Interviewer: The target is a plasmid stabilization protein from Agrococcus: MTLSDWSEHPAARAELLAAADRLPIDVASMLIDAAERAVEDVLAHPDAWPALSTAETNATIRRRTIRPFRMGVVYVVADQRVRVLAYAHERREPGYWASRIEDST

The starting binder is a nanobody: QVQLQESGGGLVQPGGSLRLSCAASGDFNEDILVGWYRQAPGHQRELVAVKIDDGDASYTESVKGRFTISRDNARKMVYLQMNSLKPEDTAVYYCNAMRFVYEDGGLGAEDYWGQGTQVTVSS

The predicted pose of the binder on its target:
Amino acid sequence: MTLSDWSEHPAARAELLAAADRLPIDVASMLIDAAERAVEDVLAHPDAWPALSTAETNATIRRRTIRPFRMGVVYVVADQRVRVLAYAHERREPGYWASRIEDST
Amino acid sequence: QVQLQESGGGLVQPGGSLRLSCAASGDFNEDILVGWYRQAPGHQRELVAVKIDDGDASYTESVKGRFTISRDNARKMVYLQMNSLKPEDTAVYYCNAMRFVYEDGGLGAEDYWGQGTQVTVSS
Repeated sequence: MTLSDWSEHPAARAELLAAADRLPIDVASMLIDAAERAVEDVLAHPDAWPALSTAETNATIRRRTIRPFRMGVVYVVADQRVRVLAYAHERREPGYWASRIEDST
Repeated sequence: QVQLQESGGGLVQPGGSLRLSCAASGDFNEDILVGWYRQAPGHQRELVAVKIDDGDASYTESVKGRFTISRDNARKMVYLQMNSLKPEDTAVYYCNAMRFVYEDGGLGAEDYWGQGTQVTVSS
């Protein structure tokens, strides 16, 4: 299944921009491009990426890695639409994005 | 911890070629972003090329089509092939490795630098 309809939680956008701001400008550009490609991978294959364990919801939350930046696109699929909840560093507290699921229903 | 040592600099005529090498040791792997920077006298250090292991590379505009960054992870080597050299390419060239870490609640980076190798392009 390939999807093209998607949205991005404002807090996820803020996280990506904050991460980019910590990097030299050419490396920051590479992070932004890698995040965009990861979202494209998600849209092309929404069910292909590992599911995360969560007690907060019935929805299946998945993560697509953004290498080499040790970050990932955290997303949910609802109504044939990809909703990006976070650009999460691998060492962030698991599930910190959980309140964003309700915001983006 | 990553240690880097450059070699391959020297004197070359305009239009000539050089291949810079960077030997890495320590925690060097495919998750390290590698790059080459250069600094000419009286100028700030500038990016020349950066590369992710997956084949993505970015170059400063003045070297596109002339320089190629590559890496050999098995041998822990980074290379810069420099063709069609111009006098304005004269600089000290530095190998760089960037390891991404988590610090202060966000993405951080640790930079590792070599000593530099002089490239002089002179007629």

How does it sit on the target?

Designer: All structures and binding outcomes here are computed rather than measured. Numbering runs sequentially along each chain, without an antibody scheme. The nanobody's three binding loops, the CDRs, cover a nonpolar patch that includes target Leu23, Val27, Met30, Pro68 and Phe69. CDR3 also reaches target Ala19, Arg22 and the loop around His89, while binder Asp31 and Asp56 form salt bridges with target Arg67 and Arg37.

Interviewer: In CDR3, Phe100 lies against target Leu23, Val27, Pro68 and Phe69, with a backbone hydrogen bond to Arg70. How does the F100G mutant fare against the starting design?

Designer: It is predicted to fare far worse, and no reliable pose emerges. Glycine removes the whole ring and loosens the backbone, so it probably costs both nonpolar packing and loop shape.

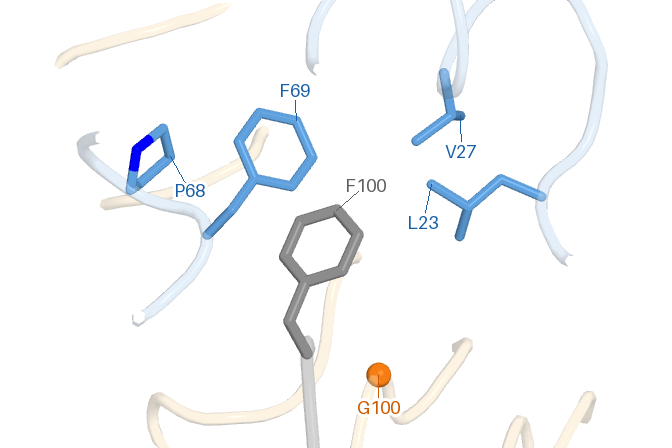
F100G beside target Leu23, Val27, Pro68 and Phe69, with the old side chain gray, the new residue orange and target residues blue. Throughout, dashed lines are the polar contacts of just the one model drawn; only those that persist from model to model count as bonds in the text.

Interviewer: Binder Tyr102 rests on target His89, Arg91 and Arg92. What does Y102S do to the strength of the complex?

Designer: It weakens the modelled complex. Serine keeps only the Arg91 contact, apparently being too short to cover that loop. A new salt bridge from binder Glu103 to target Arg22 does not make up the difference.

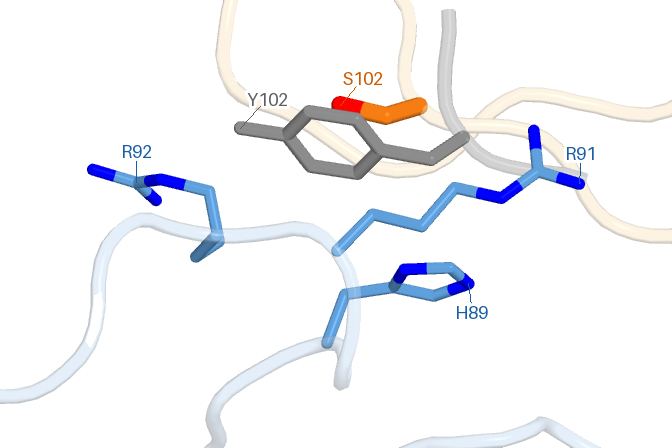
Y102S with target His89, Arg91 and Arg92.

Interviewer: Binder Asp104 has a backbone hydrogen bond to target Arg22. Would D104V strengthen the grip?

Designer: No, the predicted grip weakens. Valine only grazes Arg22, while binder Leu33 loses target Met30 and binder Leu107 loses target Leu23. Aspartate may support a loop shape that the branched valine disturbs.

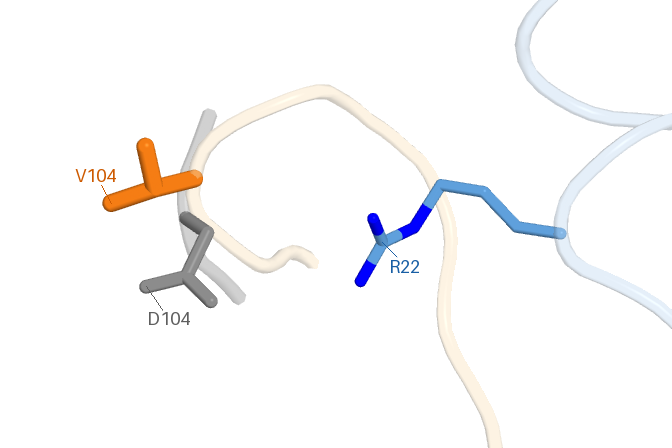
D104V next to target Arg22.

Interviewer: Binder Leu33 touches target Val27 and Met30, and binder Ile52 touches target Met30, Pro68 and Phe69. In CDR3, Tyr102 covers the target's His89 loop and Glu103 has a backbone hydrogen bond to target Arg22. How does L33S/I52V/Y102Q/E103D fare?

Designer: Worse, by the prediction, with no dependable placement. Reduced nonpolar surface is a plausible cause, but no single substitution can take the blame.

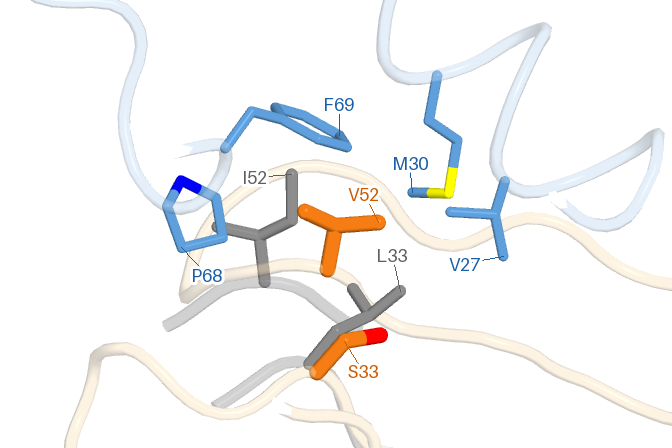
I52V and L33S with target Val27, Met30, Pro68 and Phe69.

Interviewer: Leu107 in CDR3 sits against target Ala19 and Leu23. What does L107E do to the complex?

Designer: It is expected to weaken it. The pose is uncertain, but burying a charge against those nonpolar side chains would likely be costly.

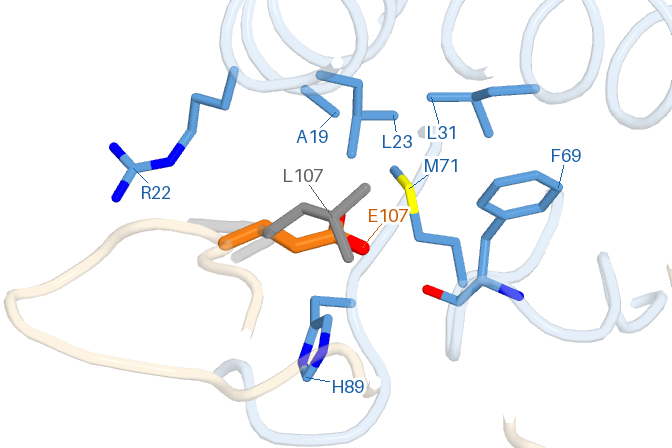
L107E among target Ala19, Arg22, Leu23, Met71 and His89.

Interviewer: Would D31Q, replacing the CDR1 aspartate that pairs with target Arg67, tighten the hold?

Designer: No, the computed hold loosens. Glutamine loses the salt bridge and merely brushes target Pro68, which suggests that the negative charge matters here and polarity alone is not enough.

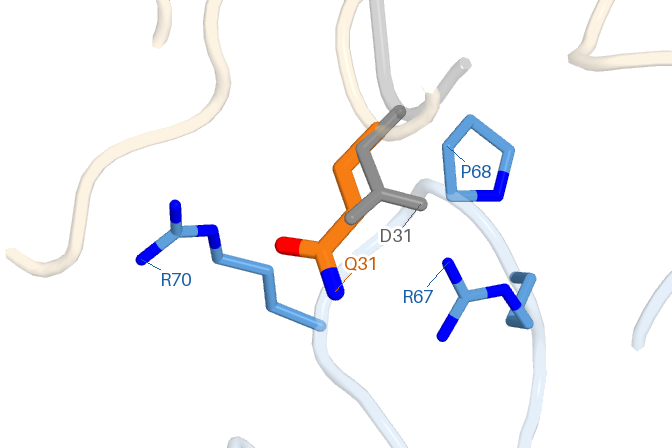
D31Q near target Arg67, Pro68 and Arg70.

Interviewer: Val50 in CDR2 touches target Met30. How does V50I compare with the running best, still the starting design?

Designer: It fares better in the prediction and becomes the running best. Isoleucine keeps Met30 and also reaches target Asp26. Its extra carbon probably fills a little space against that helix.

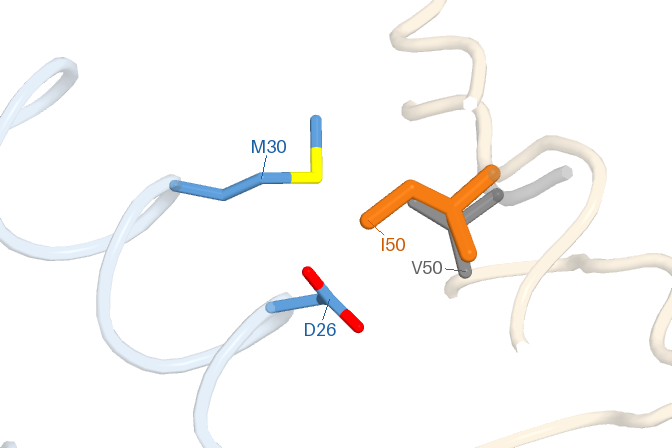
V50I with target Asp26 and Met30.

Interviewer: With Ile50 in place, what does L33I do to the complex? That CDR1 leucine lies on target Val27 and Met30.

Designer: It greatly weakens predicted binding. Isoleucine loses both contacts and touches target Pro68 instead. The two side chains are the same size, but isoleucine branches nearer the backbone, so shape is the likely issue.

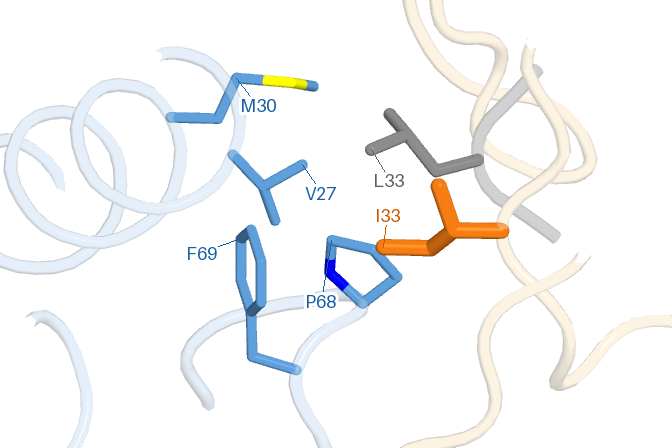
L33I beside target Val27, Met30, Pro68 and Phe69.

Interviewer: Binder Leu107 now has a backbone hydrogen bond to target Arg22, besides touching Ala19 and Leu23. Would L107Y strengthen the grip?

Designer: Yes, modelled binding strengthens, and L107Y is carried forward. Tyrosine keeps those contacts, adds target Met71 and His89, and hydrogen-bonds to the backbone of target Phe69. The ring seems to fill a pocket where its hydroxyl finds a partner. Other contacts shift too: binder Phe100 gains a backbone hydrogen bond to target His89, for example, while binder Ile50 loses target Asp26.

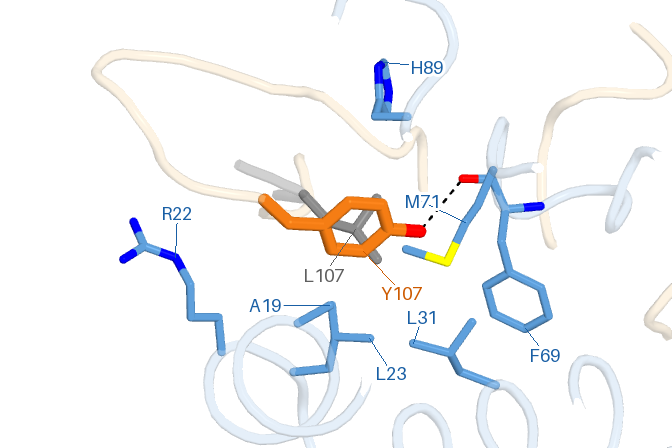
L107Y among target Ala19, Leu23, Phe69, Met71 and His89.

Interviewer: How does F100Y fare? Binder Phe100 still lies against target Leu23, Val27, Pro68 and Phe69.

Designer: The prediction is far worse than for the running best, and gives no trustworthy pose. The only addition is a hydroxyl, so this nonpolar site may lack either room or a hydrogen-bond partner for it.

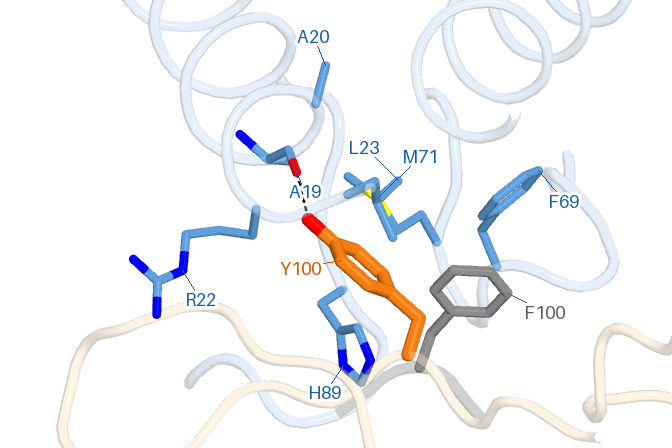
F100Y with target Ala19, Leu23, Phe69, Met71 and His89.

Interviewer: Ser58 in CDR2 has no consistent contact with the target. What does S58N do to binding strength?

Designer: Nothing notable is predicted, so serine stays. Asparagine does reach target Met30, but a polar amide against methionine presumably offers little.

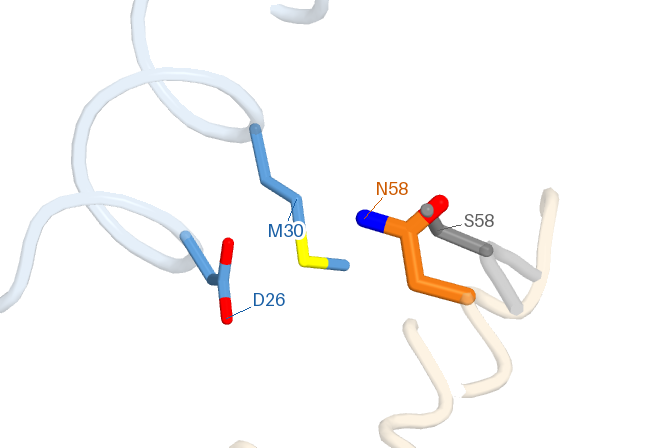
S58N near target Asp26 and Met30.

Interviewer: Binder Tyr107 nestles among target Ala19, Leu23, Met71 and His89 and bonds to the Phe69 backbone. Would Y107E improve the grip?

Designer: No, the computed grip is far weaker, and the binder cannot be placed with confidence. As with L107E, a carboxylate seems poorly suited to this largely nonpolar pocket, and now there is a ring to lose as well.

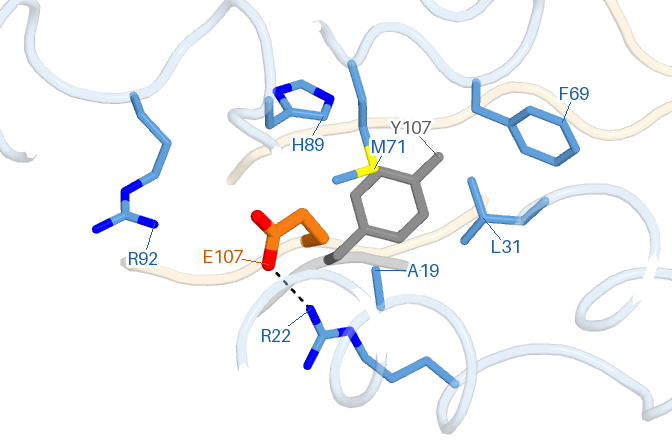
Y107E among target Ala19, Arg22, Phe69, Met71 and His89.

Interviewer: Binder Phe28 has no lasting target contact, Ile50 touches target Met30, Asp56 pairs with target Arg37, and Tyr107 occupies that pocket. How does the F28I/I50V/D56S/Y107L mutant fare?

Designer: It is predicted to fare worse. Ile28 still has no lasting contact, Val50 keeps Met30, and Ser56 trades the salt bridge for a hydrogen bond. Leu107 gives up target Met71, His89 and the bond to Phe69. Undoing two earlier gains probably contributes, though the four effects cannot be separated.

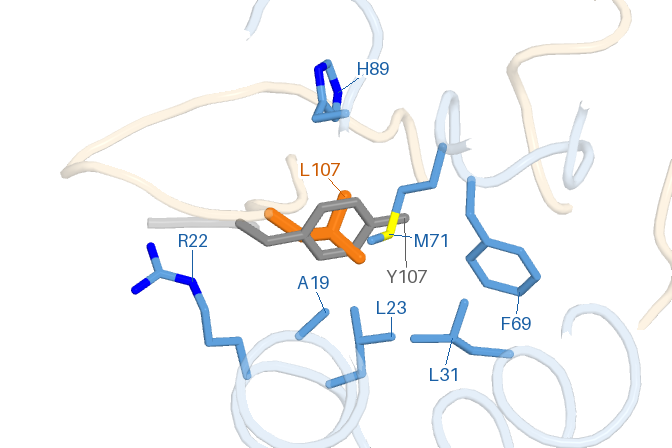
Y107L with target Ala19, Leu23, Phe69, Met71 and His89.

Interviewer: What does Y107I alone do to the complex, replacing the ring that spans target Ala19, Leu23, Met71 and His89?

Designer: It weakens the modelled complex sharply. Isoleucine keeps Ala19 and His89 but loses Leu23, Met71 and the bond to target Phe69. Binder Phe100 also loses its backbone hydrogen bonds to the target. Being nonpolar is apparently insufficient without tyrosine's reach and hydroxyl.

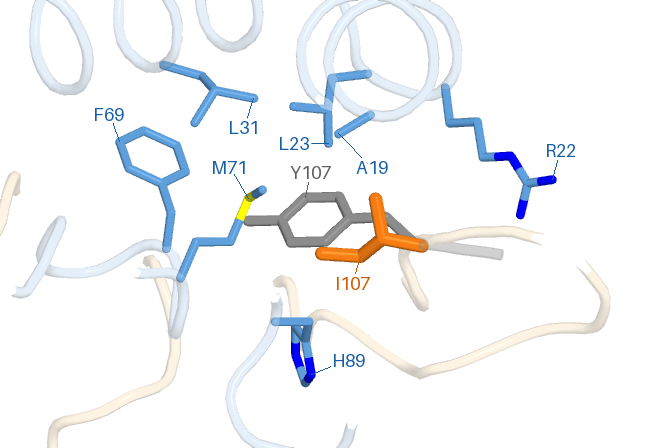
Y107I beside target Ala19, Leu23, Phe69, Met71 and His89.

Interviewer: In the running best, binder Tyr102 touches target His89 and Arg92 and hydrogen-bonds to the latter. Would Y102W strengthen the grip?

Designer: Yes, predicted binding strengthens, and Y102W is kept. Tryptophan touches the same residues without the hydrogen bond, so the contacts alone do not explain the gain. A broader ring may lie better against histidine and arginine, which would also fit the loss with serine.

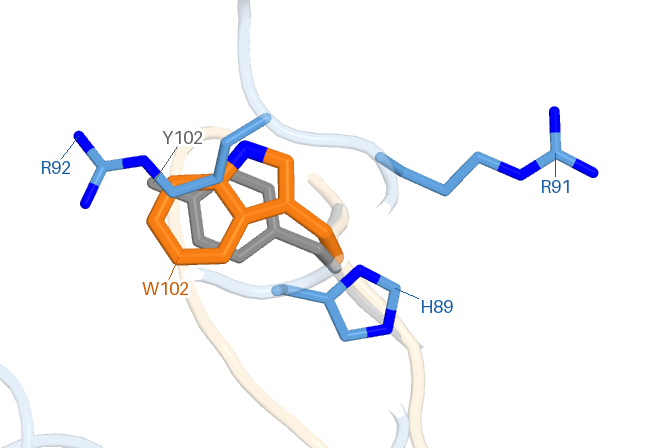
Y102W with target His89, Arg91 and Arg92.

Interviewer: Binder Asp56 and Ala57 now make no steady contact. In CDR3, Arg99 sits near the like-charged target Arg70, and Gly106 just brushes target Arg22. How does D56L/A57T/R99D/G106E fare?

Designer: It fares better in the prediction, and all four substitutions are carried forward. Leu56 lies along target Asp33, Ala34 and Arg37, while Thr57 grazes target Met30. Binder Asp99, Glu106 and the unchanged Asp53 form salt bridges with target Arg70, Arg22 and Arg37, respectively. Better charge matching and added packing are both plausible reasons, but the credit belongs to the group.

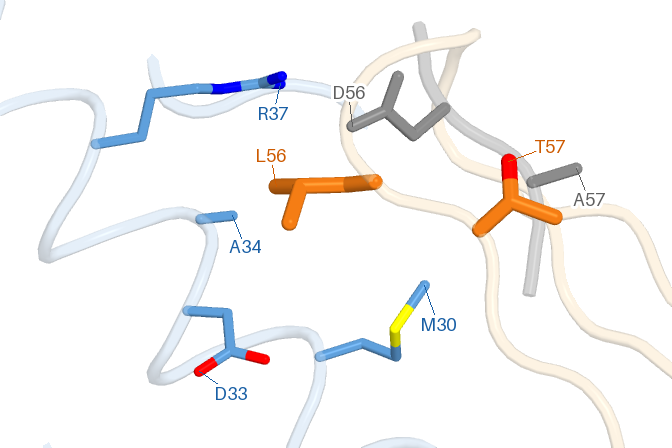
D56L and A57T with target Met30, Asp33, Ala34 and Arg37.

Interviewer: Binder Ile50 now touches target Asp26, Val27 and Met30. What does I50F do to the strength of the complex?

Designer: It is predicted to weaken it greatly. Phenylalanine keeps Val27 and Met30 but loses Asp26. Binder Leu33 and Met98 come off target Val27, and binder Asp53 loses its salt bridge, although binder Phe100 gains contacts. The ring probably shifts the interface, overfilling a space that suits isoleucine.

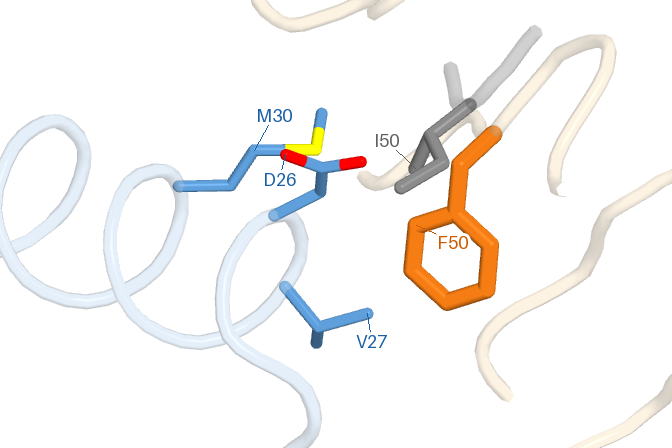
I50F beside target Asp26, Val27 and Met30.

Interviewer: Which design comes out best overall?

Designer: The one carrying V50I/D56L/A57T/R99D/Y102W/G106E/L107Y. It is predicted to bind far better than the start, with a confidently modelled interface. Its sequence is: QVQLQESGGGLVQPGGSLRLSCAASGDFNEDILVGWYRQAPGHQRELVAIKIDDGLTSYTESVKGRFTISRDNARKMVYLQMNSLKPEDTAVYYCNAMDFVWEDGEYGAEDYWGQGTQVTVSS

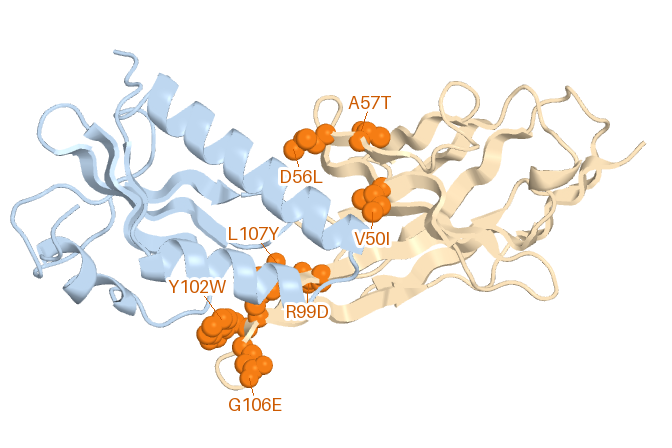
The whole final complex, with the target pale blue, the binder pale orange and side chains that differ from the start as orange spheres.

Interviewer: So what does this target want from a binder?

Designer: The predictions favor three aromatic residues in CDR3, each with its own job. Phe100 covers the nonpolar patch at target Leu23, Val27, Pro68 and Phe69. Tyr107 reaches target Met71 and His89 and bonds to the Phe69 backbone. Trp102 lies across target His89, Arg91 and Arg92. Beside them, the target helix bearing Val27 and Met30 suits closely fitted aliphatic side chains, with leucine at binder position 33 and isoleucine at 50.

Around that core, the predictions favor acidic residues facing the target's arginines. Binder Asp31 and Asp104 are each supported by a single substitution, whereas Asp99, Glu106 and the nonpolar Leu56 are supported only as part of a group. They disfavor removing or hydroxylating the ring at binder position 100, shrinking 102 to serine, putting glutamate or a smaller aliphatic residue at 107, moving the branch point at 33, and placing a bulky ring at 50.